Client: The BolA protein from Chytridiomycetes presents a site where nonpolar side chains lie among histidines and charged groups. How does a nanobody cover the greasy parts while satisfying their polar neighbors?

The target sequence is: MPGPMYSRIEEKLRTALQPTTLEIVDDSAKHKGHAAMRGVTGGETHFRVTAVSPKFEGKPAVQRHKLVYEILDQELKNGLHALSITAKTPAEYQKLQGS

The starting nanobody is: EVQLVESGGGLVQPGGSLRLSCVGSGRNASILFAGWYRQAPGQEPEFLARILDGDFPLYADSVKGRFTISRDLAKSTVYLQMDYLKPEDTAVYYCNAVGALTWEEAWGQGTQVTVSS

Consultant: We can compare each mutant with the template, the best design so far. All structures and binding effects here are computed, and none has been tested experimentally. Numbering runs sequentially along each chain, without an antibody scheme.

Client: Take V98I/E105S in CDR3. Val98 touches target His46 and Ala82, while Glu105 lies against His46 and hydrogen-bonds to His81.

Consultant: Predicted affinity falls, and no reliable pose emerges. Serine may be too short to reach His81, but either substitution could be responsible.

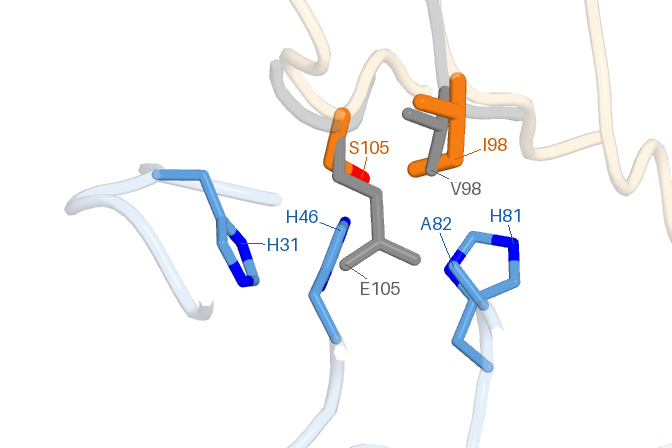
V98I/E105S near target His46, His81 and Ala82, with old side chains gray, new ones orange and target residues blue. Throughout, dashed lines are the polar contacts of just the one model drawn; some don't hold up in repeat predictions, and the text doesn't count them.

Client: What about F56D in CDR2? Phe56 rests on the target's helical Lys66 and Tyr69.

Consultant: It is predicted to bind far worse, with no dependable placement. A possible charge pair with lysine apparently cannot replace the ring's broad surface.

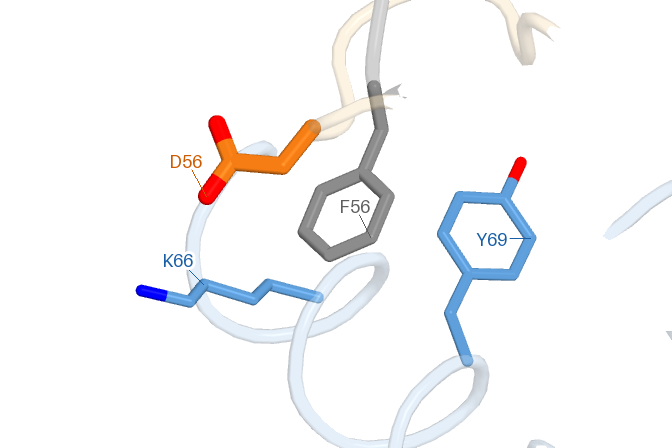
F56D laid onto the template's pose, beside target Lys66 and Tyr69.

Client: And L58I, where CDR2 meets target Leu76 and Lys77?

Consultant: A predicted gain makes this the template. Isoleucine keeps the same partners, while binder Asp61 forms a salt bridge with target Lys77 and binder Trp103 reaches target Phe47. The different branching may subtly reseat the nanobody.

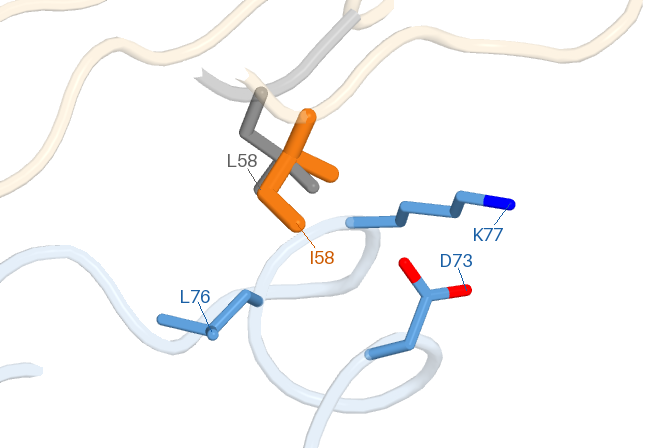
L58I with target Asp73, Leu76 and Lys77.

Client: E105I changes only the glutamate that bonds to target His81.

Consultant: Predicted affinity drops sharply, and the pose becomes uncertain. Isoleucine cannot hydrogen-bond through its side chain, which probably matters beside these histidines.

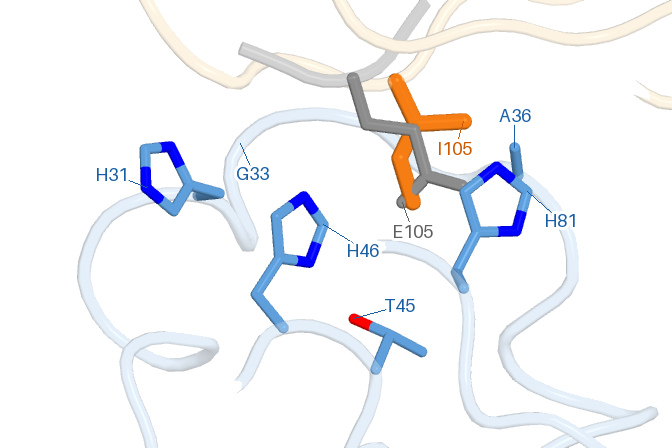
E105I near target His31, His46 and His81.

Client: How about F56Q? The ring now contacts target Lys66, Tyr69 and Glu70.

Consultant: This brings a large predicted loss and no trustworthy pose. Glutamine is neutral, so aspartate's problem probably goes beyond charge to the missing ring.

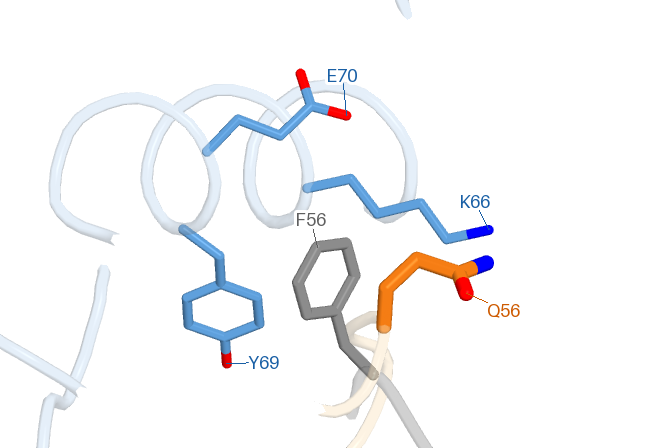
F56Q laid onto the template's pose, with target Lys66, Tyr69 and Glu70.

Client: Consider R50S/D53W in CDR2. Arg50 bonds to the backbone of target Leu76 and touches His81; Asp53's backbone bonds to target Tyr69.

Consultant: The pair ranks far worse, without a convincing pose. Serine gives up arginine's reach and tryptophan may crowd the interface, but their effects cannot be separated.

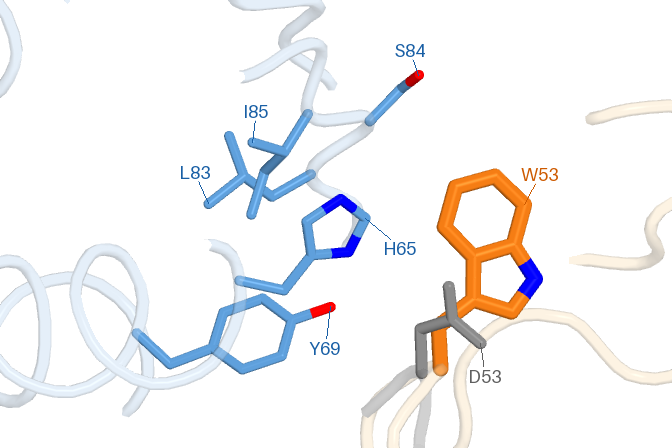
D53W laid onto the template's pose, near target His65, Tyr69 and Leu83.

Client: What does G54F do? This CDR2 glycine has no stable contact.

Consultant: It is predicted to bind better and becomes the template, alongside L58I. The ring covers target Ala61, Val62 and His65, probably burying unused helix surface. Binder Asp53 also reaches His65, and Trp103 bonds to target Asp27, although some CDR3 packing disappears.

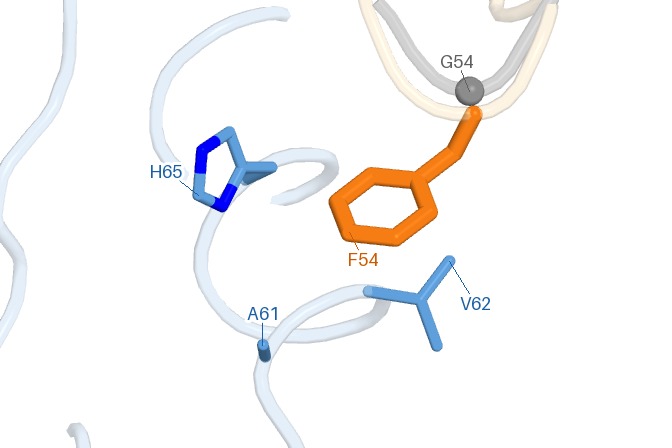
G54F with target Ala61, Val62 and His65.

Client: And R50F, at the arginine contacting target Leu76 and His81?

Consultant: Predicted affinity falls steeply. Phenylalanine still touches His81 but cannot bond to Leu76's backbone, and binder Trp103 loses its bond to target Asp27. Packing alone seems insufficient here.

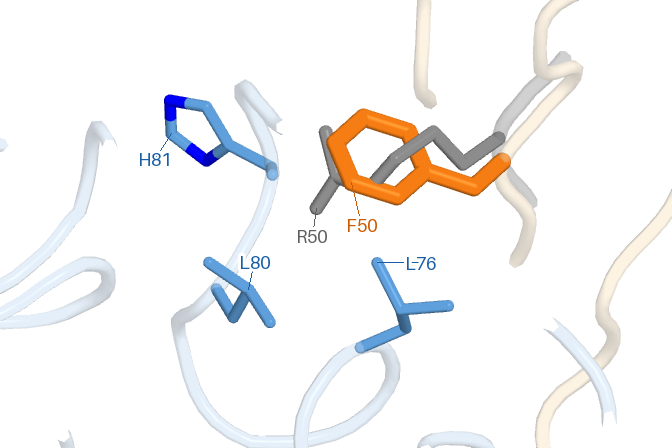
R50F beside target Leu76, Leu80 and His81.

Client: Take Y59N/E105R. CDR2's Tyr59 only grazes target Lys77, and Glu105 bonds to target His81.

Consultant: The predicted loss is large. Asn59 remains peripheral, and Arg105 keeps a bond to His81 while touching His46. However, binder Arg50 loses its bond to target Leu76, and other packing slips. The charge reversal may disturb the fit, though Y59N could contribute.

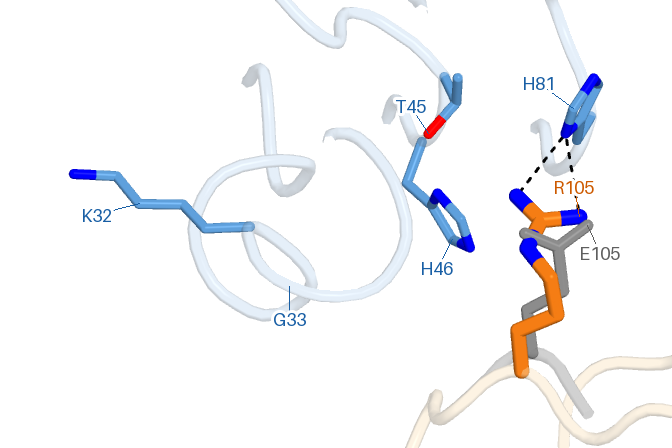
E105R near target Lys32, His46 and His81.

Client: What if E105D shortens that same glutamate?

Consultant: Predicted affinity is essentially unchanged, so Glu105 stays. Aspartate packs less against target His81 but preserves the hydrogen bond, suggesting that the acidic group matters more than its length.

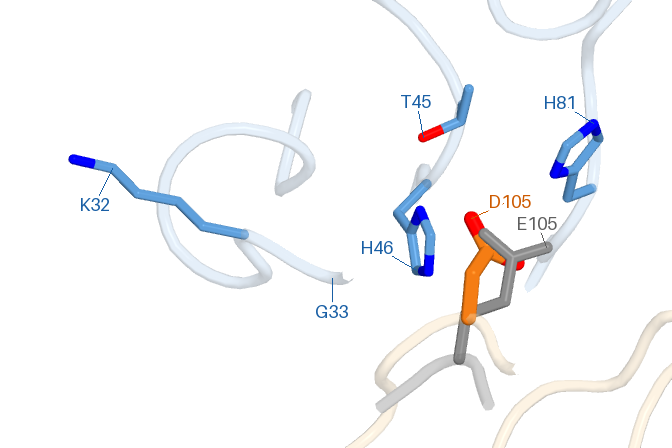
E105D near target His46 and His81.

Client: In CDR1, F33W enlarges a ring lying on target Ala82 and Leu83.

Consultant: It ranks worse. Tryptophan additionally reaches target Tyr69, Leu76 and His81, but binder Asp53 loses its His65 contact and its backbone bond to Tyr69, bonding to that tyrosine differently. Trp103's bond to target Asp27 also goes. The bulk may displace its neighbors.

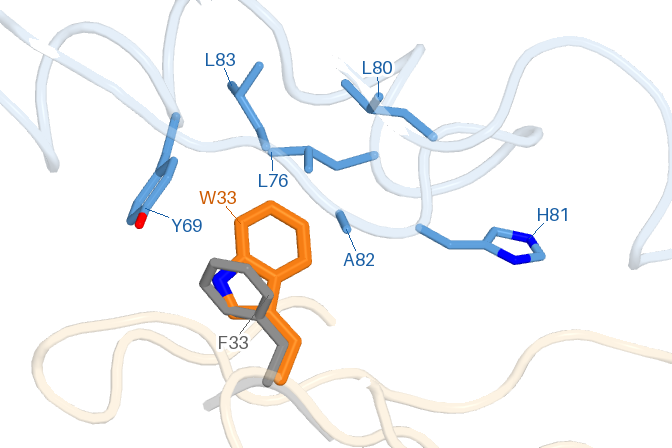
F33W among target Tyr69, Leu76, His81, Ala82 and Leu83.

Client: What about L32F/D53E? CDR1's Leu32 has no consistent partner; Asp53 touches target His65 and bonds to Tyr69 through its backbone.

Consultant: Predicted affinity rises, and both substitutions join the template. Phe32 lies on the target strand at Leu83 and Ser84, while the longer Glu53 adds a hydrogen bond to His65 and retains the backbone bond. Either or both could explain the gain.

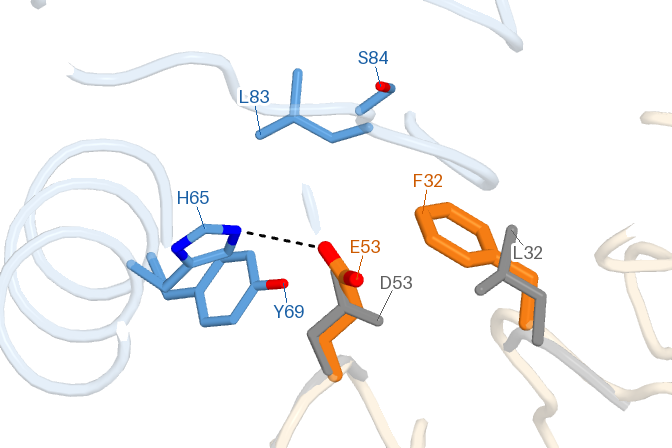
L32F/D53E with target His65, Tyr69, Leu83 and Ser84.

Client: F56Y adds a hydroxyl to the ring on target Lys66 and Tyr69.

Consultant: It ranks about level, so Phe56 remains. Tyrosine keeps the same packing, consistent with an aromatic ring being the important feature.

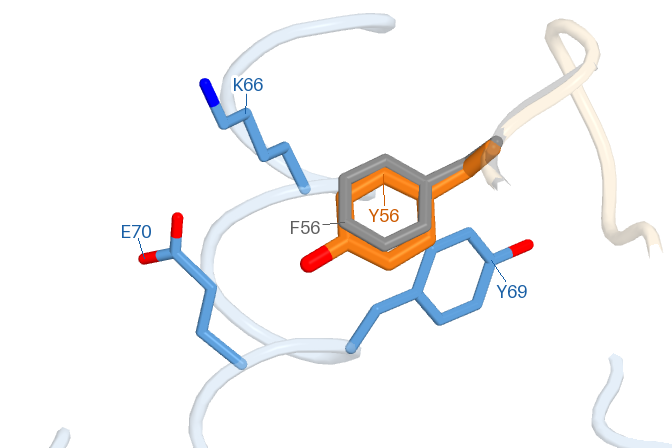
F56Y beside target Lys66, Tyr69 and Glu70.

Client: And L52F/V98T? CDR2's Leu52 touches target Tyr69 and Leu76; Val98 touches target His46 and Ala82.

Consultant: There is no clear predicted change, and the template stands. Phe52 extends to target Ala82 and Leu83, and Thr98 bonds to His46, but binder Phe32 leaves the strand. Those changes may cancel.

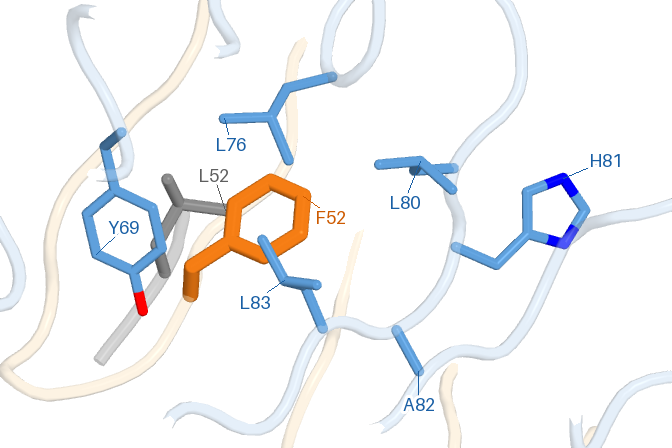
L52F with target Tyr69, Leu76, Ala82 and Leu83.

Client: L52I/V98I puts isoleucine at those same positions.

Consultant: That mutant is predicted to bind much worse. Ile52 keeps target Tyr69 but loses Leu76, while Ile98 retains valine's partners. Binder Phe32 again leaves the strand, and Glu53 stops packing on target His65. Both mutants containing V98I rank worse, but neither isolates it.

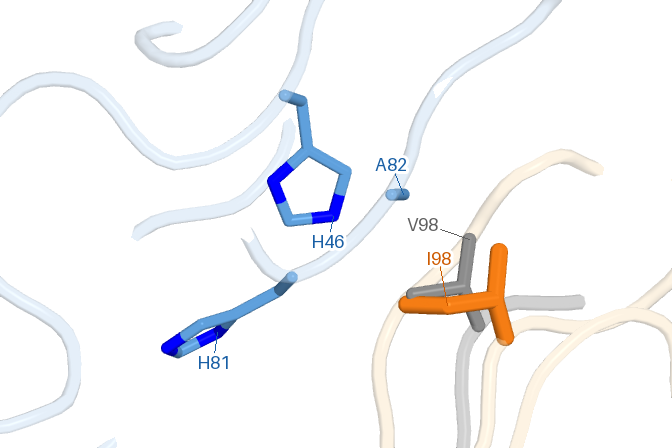
V98I with target His46, His81 and Ala82.

Client: Consider F54A/I58V. Phe54 covers target Ala61, Val62 and His65, and Ile58 now touches target Lys77.

Consultant: Predicted affinity falls a long way. Ala54 reaches only Val62, while Val58 contacts Leu76 and Lys77. Losing the ring is the likelier cause, given the earlier G54F result, although valine may share responsibility.

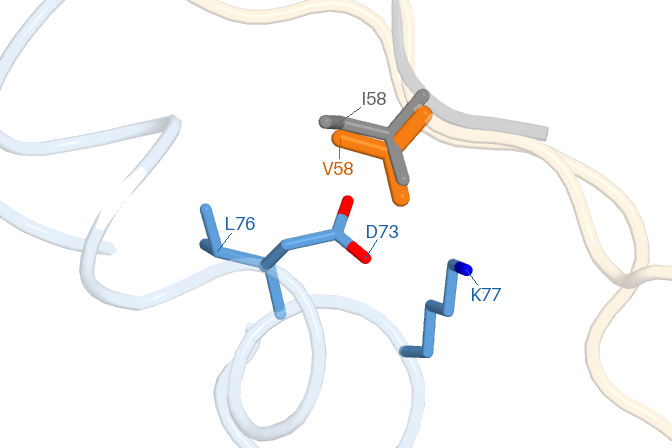
I58V with target Asp73, Leu76 and Lys77.

Client: Which design comes out best overall?

Consultant: The one carrying L32F/D53E/G54F/L58I. It is predicted to bind far better than the start, with moderate confidence in the modeled interface.

Its sequence is: EVQLVESGGGLVQPGGSLRLSCVGSGRNASIFFAGWYRQAPGQEPEFLARILEFDFPIYADSVKGRFTISRDLAKSTVYLQMDYLKPEDTAVYYCNAVGALTWEEAWGQGTQVTVSS

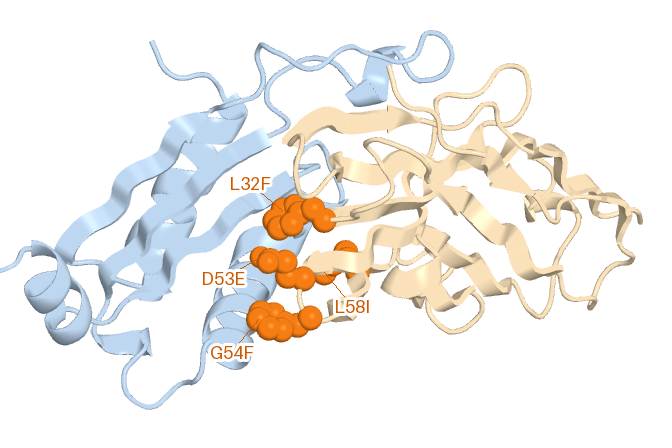
The final complex, with the target pale blue, the binder pale orange and side chains that differ from the start as orange spheres.

Client: So what does this target want from a binder?

Consultant: The predictions favor aromatic cover on the target helix: phenylalanine at binder position 54 over Ala61, Val62 and His65, and phenylalanine or tyrosine at 56 against Lys66 and Tyr69. They favor isoleucine at 58 beside target Lys77, and Phe32 and Glu53 as a pair, meeting the strand and His65 respectively.

The polar anchors appear to be binder Arg50, bonded to the backbone of target Leu76, and an acidic residue at 105, bonded to target His81. Binder Trp103 and the framework's Tyr37 and Trp107 also sit in the modeled interface, though no mutant probes them.

The predictions argue against small polar replacements at 56, nonpolar ones at 50 or 105, tryptophan at 33, and isoleucine at 52 and 98 together. Extra bulk seems most useful where it covers free target surface without dislodging neighboring contacts.